Scientist: The target is General stress protein 26 from Micromonospora.

Target sequence: MSSDRPRSDDVRRRVTELVRAARTCVLTTFGLDGRLVGRPMLLQQAEFDGDLWFFAYADSTKVRQIRVNPEVNAAFPDHGNQAWVSLSGTAQEAYDPERARRLWSPPLWIWFPDGPATSGLTLLRVRVSSAVHWDAPGGSRLDLLDPARGKVPERPPRPARNREVRF

Starting minibinder sequence: MEKFEKIDPDIVKGKEGELIDEFSVTTPEGLRIIYILLEKMEDYPVLVILLYINGEFISEAVLKISKDASEEERKEFIEESKLLASFDF

All the structures and outcomes here are a model's predictions, and none has been tested by experiment. What does E29K do to the binder?

Colleague: It leaves predicted binding about the same. The change reverses a charge in a binder loop, but neither the starting design nor this variant settles into a reliable position on the target, so there are no contacts to compare. The starting design remains the parent, meaning the best design so far, on which each change is made.

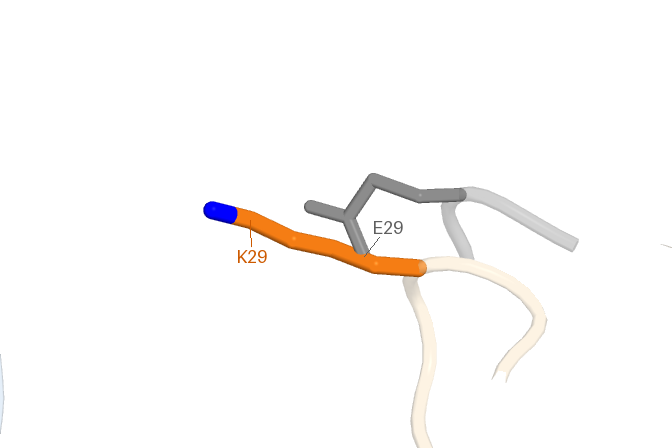
E29K, with the old binder laid onto the new pose and no target residue near enough to draw; close-ups show the old side chain in gray, the new one in orange and target residues in blue. Dashes in these pictures mark polar contacts in a single prediction; the text counts only contacts that most of the models share.

Scientist: How about L84I, in the binder's helix?

Colleague: That variant is predicted to bind much like the parent. Isoleucine is as large and hydrophobic as leucine but branches closer to the backbone. How the binder sits stays uncertain with either, and L84 stays.

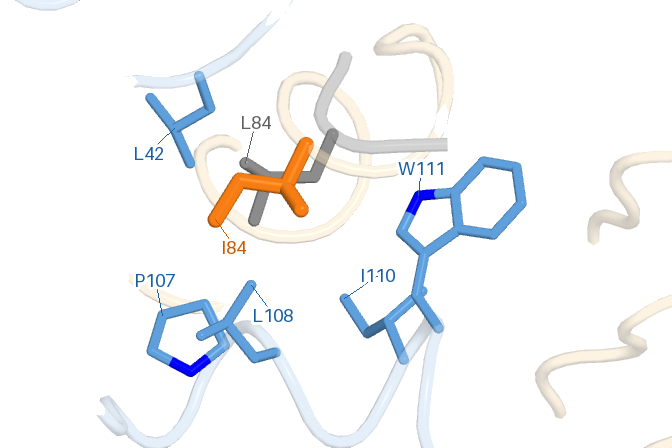
L84I with target residues L42, P107, L108, I110 and W111.

Scientist: Back in the loop, what happens with E29S?

Colleague: Predicted binding hardly moves. Serine removes the negative charge and shortens the side chain, and it forms no consistent contact with the target. The change is not kept.

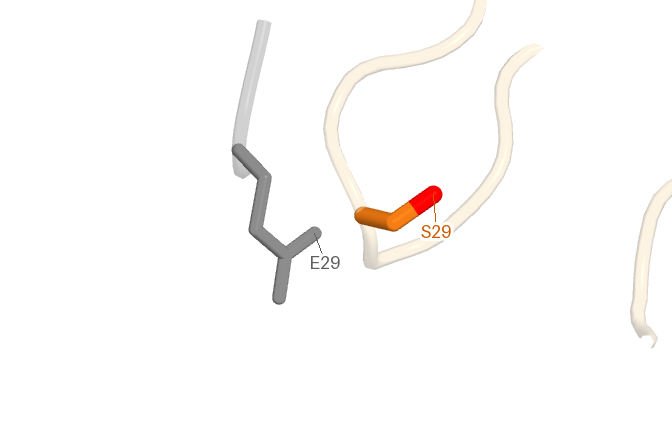
E29S, with the old binder laid onto the new pose and no target residue close enough to appear.

Scientist: And D88E, in the loop at the binder's C-terminus?

Colleague: No real difference in binding is predicted. Glutamate carries the same charge one carbon farther out, but the extra reach brings no well-defined complex. The parent keeps D88.

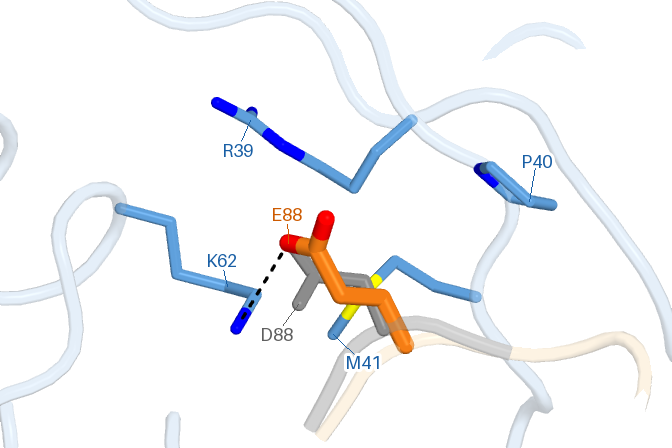
D88E alongside target residues R39, P40, M41 and K62.

Scientist: What does L63Y do in the binder's fifth strand?

Colleague: It is expected to bind about as well as the parent. Tyrosine offers an aromatic ring and a hydroxyl, yet the binder's placement remains too uncertain to say what either touches. L63 stays.

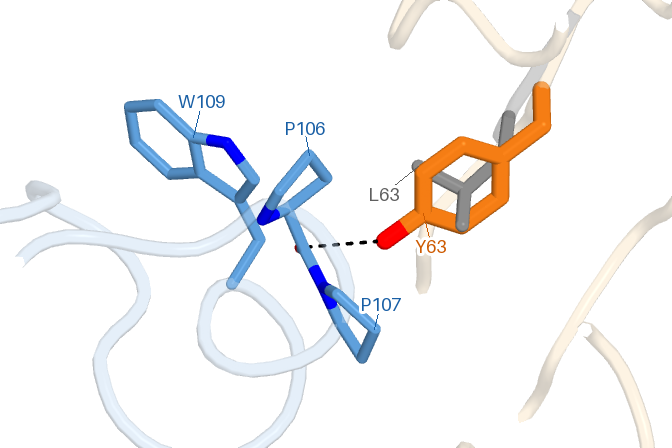
L63Y near target residues P106, P107 and W109, with the old binder laid onto the new pose.

Scientist: What about F89L, at the C-terminal residue?

Colleague: Predicted binding is essentially unchanged, so F89 remains. An aromatic ring gives way to a smaller aliphatic group, but with neither version dependably docked, that says little about what the position needs.

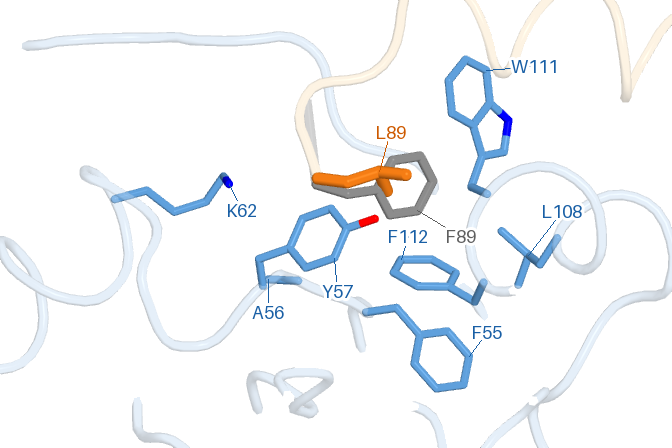
F89L with target residues F55, A56, Y57, K62, L108, W111 and F112.

Scientist: How does K6V fare, in the binder's first strand?

Colleague: It is level with the parent in predicted binding. The valine does rest against the target's W109, a reasonable partner for a hydrophobic side chain. The parent has no trustworthy contacts to set against that, and since this one brings no gain, K6 stays.

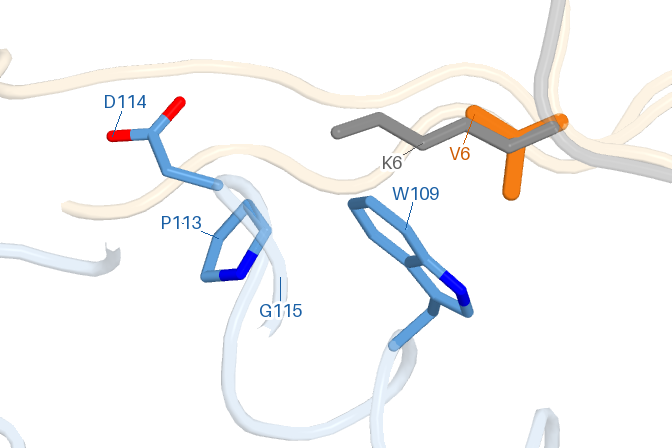
K6V beside target residues W109, P113, D114 and G115.

Scientist: And E29N?

Colleague: Again the prediction is for similar binding, with no settled arrangement on the target. Lysine, serine and now the neutral amide of asparagine all make little difference, which suggests that the charge at binder position 29 is not what limits this design. The parent is still the starting sequence.

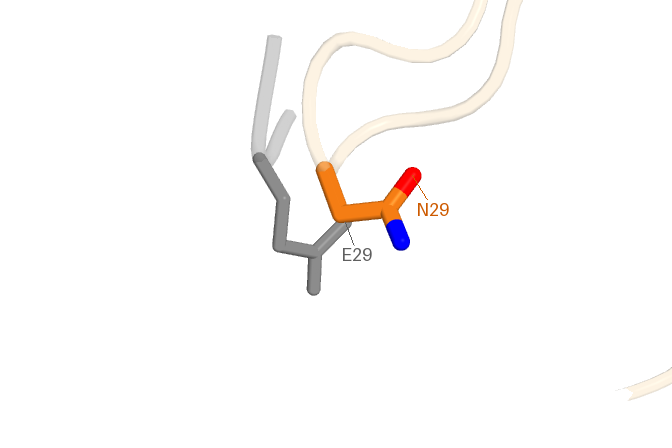
E29N, with the old binder laid onto the new pose and no target residue within drawing range.

Scientist: What comes of F87I, in the C-terminal loop?

Colleague: This variant is predicted to bind better. Where the parent has no clear binding position, I87 now nestles against the target's P40, M41 and L42, a nonpolar stretch of strand. A compact, branched side chain may fit that surface more easily than a broad ring, though there are no reliable phenylalanine contacts to check this against. F87I is carried forward as the new parent.

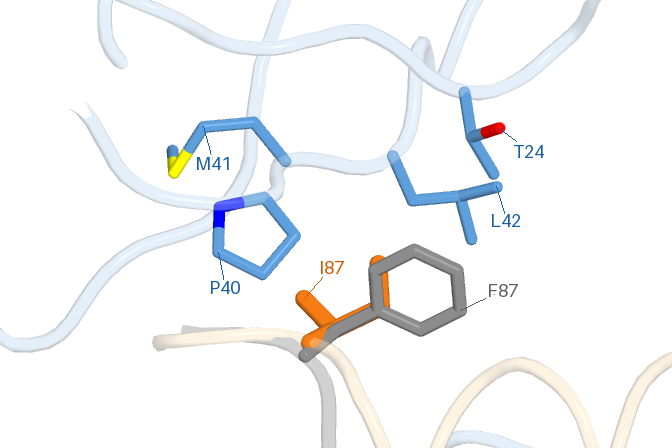
F87I with target residues T24, P40, M41 and L42.

Scientist: On that parent, what does K6I do?

Colleague: It is predicted to bind worse. In this parent, the binder's K6 lies against the target's W109 and donates a hydrogen bond to the backbone of target P113. Isoleucine keeps the W109 contact but has no polar tip to make that bond. Elsewhere, the binder's S59 loses its hydrogen bond to the backbone of target I110, and the binder's L63 comes off W109. Lysine seems to help hold this part of the interface together, and it stays.

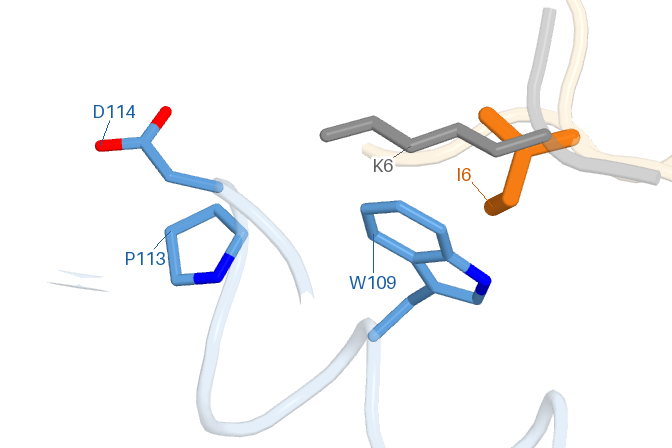
K6I next to target residues W109, P113 and D114.

Scientist: What about L84M in the helix?

Colleague: Better binding is predicted. The binder's L84 already touches the target's P107, L108 and W111. Methionine keeps all of those and also reaches the target's L42, which the binder's I87 contacts too. Its longer, unbranched side chain probably lets it span the hydrophobic surface between the target's helix and strand. The parent now carries L84M + F87I.

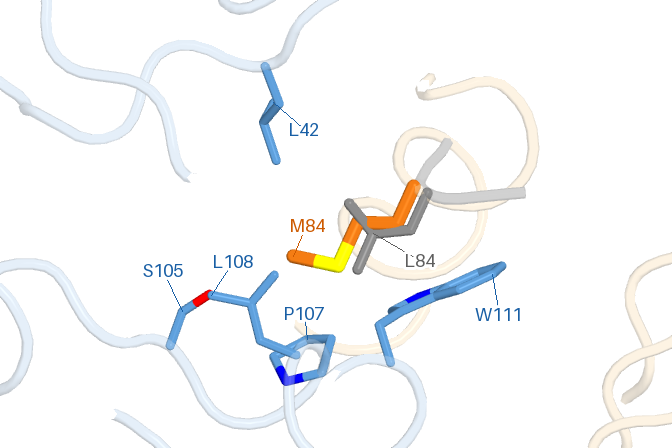
L84M among target residues L42, S105, P107, L108 and W111.

Scientist: How does K6E compare with that?

Colleague: The variant is predicted to bind worse. Glutamate still leans on the target's W109, but a carboxylate cannot donate a hydrogen bond to a backbone carbonyl, and the bond to target P113 disappears. The binder's L63 also shifts from the target's W109 to P106. As with isoleucine, the missing donor is a likely cause, so K6 is retained.

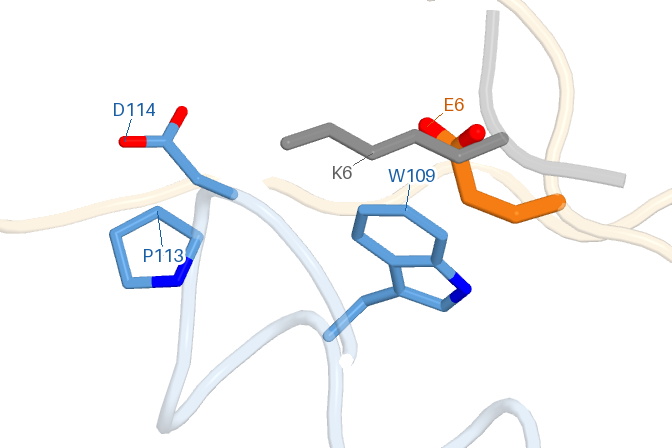
K6E with target residues W109, P113 and D114.

Scientist: And K6V, now on the parent with L84M + F87I?

Colleague: This time it is predicted to bind worse, and it is dropped. Valine touches the target's W109, but the hydrogen bond to target P113 is gone, as is the contact between binder L63 and W109. The same change is neutral in the starting design, perhaps because that design has no stable interface to disturb. A neutral result in a poorly docked binder does not show that a position is free to vary.

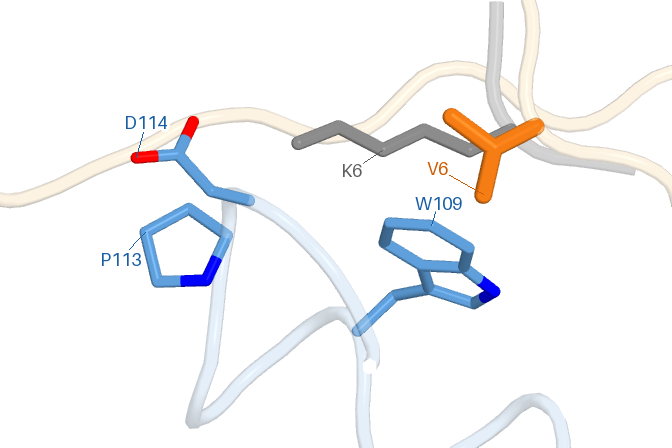
K6V shown with target residues W109, P113 and D114.

Scientist: What happens with F89M?

Colleague: Predicted binding gets worse. The binder's F89 sits among the target's F55, Y57, L108, W111 and F112, a largely aromatic pocket, while its backbone hydrogen-bonds to the target's Y57 and K62. Methionine keeps those bonds and the aromatic neighbors but no longer touches L108. The backbone of binder D88 also loses a hydrogen bond to K62, although that of binder M84 gains one to W111. A slim, flexible chain probably fills the pocket less well than a ring. The parent is unchanged.

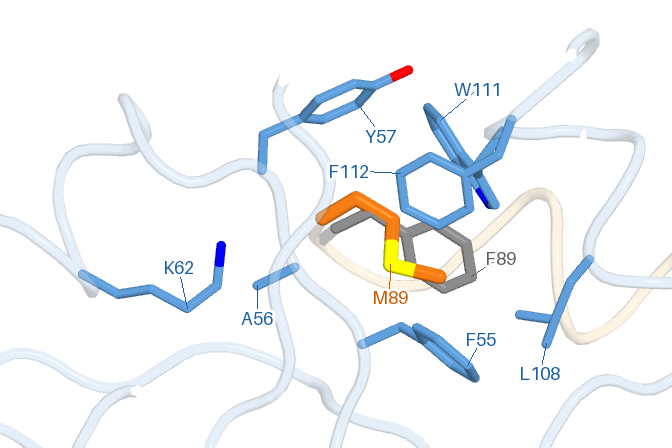
F89M surrounded by target residues F55, A56, Y57, K62, L108, W111 and F112.

Scientist: And F89W at the same position?

Colleague: That one is predicted to bind far better. Tryptophan preserves every contact and backbone hydrogen bond of the phenylalanine and extends to the target's L42. The packing around the target's W111 rearranges too, with the binder's R32 and I34 moving in as its L31 moves away, and binder D88 stops packing against target K62. The larger double ring plausibly fills the pocket more completely, though the rearrangement may contribute. The parent becomes L84M + F87I + F89W.

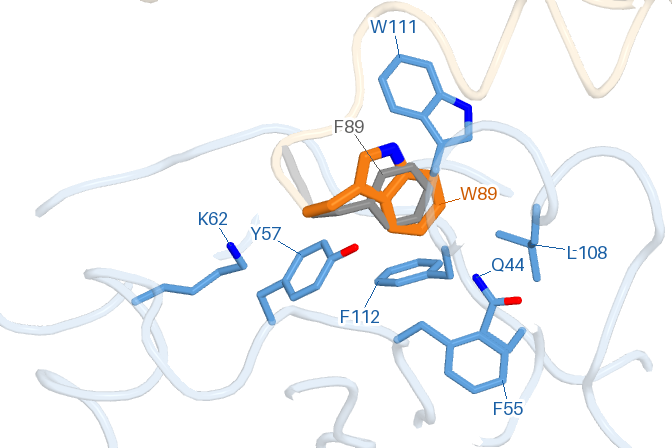
F89W with target residues Q44, F55, Y57, K62, L108, W111 and F112.

Scientist: What does S59F do, in the fifth strand?

Colleague: It is predicted to bind far worse, so it is not kept. The binder's S59 touches the target's I110 and hydrogen-bonds to its backbone. Phenylalanine gives up that bond while contacting I110 and the target's P113. Either the missing bond or the added bulk could be responsible, and this variant alone cannot separate them.

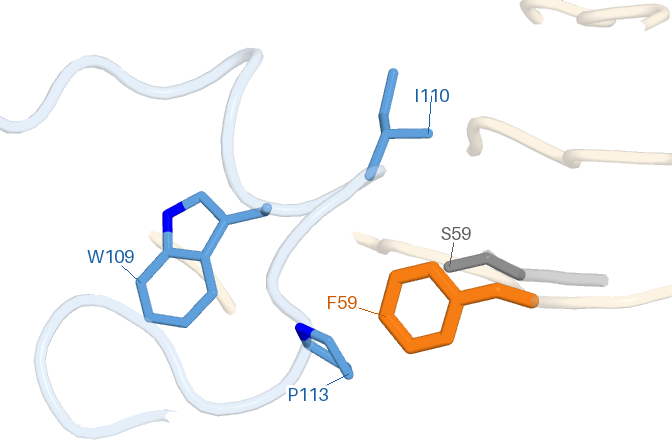
S59F beside target residues W109, I110 and P113.

Scientist: What if the change is S59G?

Colleague: Then predicted binding is about the same as the parent's. Glycine also lacks the hydrogen bond and only grazes the target's I110, at no evident cost. So the bond looks dispensable, and the penalty for phenylalanine more likely comes from crowding. With nothing gained, S59 stays.

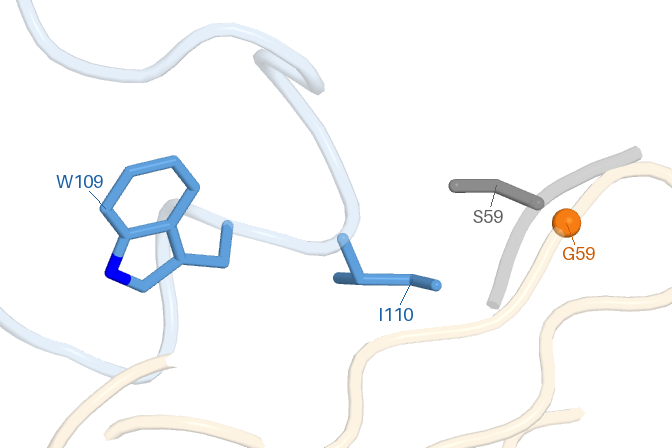
S59G with target residues W109 and I110.

Scientist: And R32F, in the binder's third strand?

Colleague: Far worse binding is predicted. Both arginine and phenylalanine lie against the target's W111, but in the variant the binder's L51 loses W111, and its S59 and A61 no longer pack against target I110. A rigid ring may shift the binder's sheet where a flexible arginine can adapt, although the contacts do not settle the cause. R32 is kept.

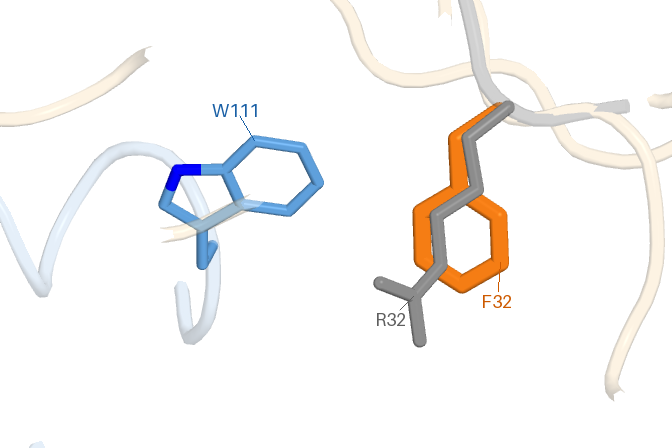
R32F and target residue W111, with the old binder laid onto the new pose.

Scientist: Which design comes out best overall?

Colleague: The one carrying L84M + F87I + F89W. It is predicted to bind far better than the starting design, and its interface is modelled with confidence.

Its sequence is: MEKFEKIDPDIVKGKEGELIDEFSVTTPEGLRIIYILLEKMEDYPVLVILLYINGEFISEAVLKISKDASEEERKEFIEESKLMASIDW

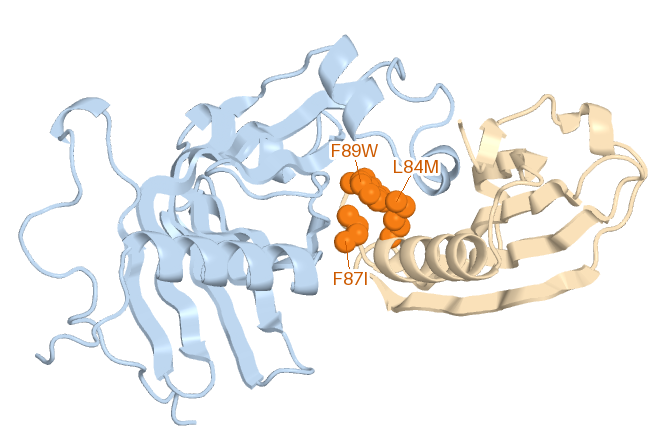
The whole final complex, with the target in pale blue, the binder in pale orange and the side chains that differ from the start as orange spheres.

Scientist: So what does this target want from a binder?

Colleague: The predictions favor well-fitted hydrophobic side chains near the binder's C-terminus. Position 89 does best with a large aromatic, tryptophan, in the target pocket lined by L42, F55, Y57, L108, W111 and F112. Position 87 suits a branched isoleucine against the target's P40 to L42, and position 84 a flexible methionine spanning its L42, P107, L108 and W111. The binder's D88 adds a salt bridge to target K62 and a backbone hydrogen bond to target P40.

The rest of the interface covers the target's helical stretch from P106 to W111, using the binder's F4, I34, I49, L51, A61, L63, F77 and E80, most of them never varied here. Alongside them, the predictions favor lysine at binder position 6, which both lies against target W109 and bonds to the backbone of P113, a small residue at 59, and arginine over phenylalanine at 32. They argue against aliphatic or acidic replacements at 6, methionine at 89, and a bulky phenylalanine at 59 or 32. Added hydrophobic bulk seems to pay only where the target has room for it.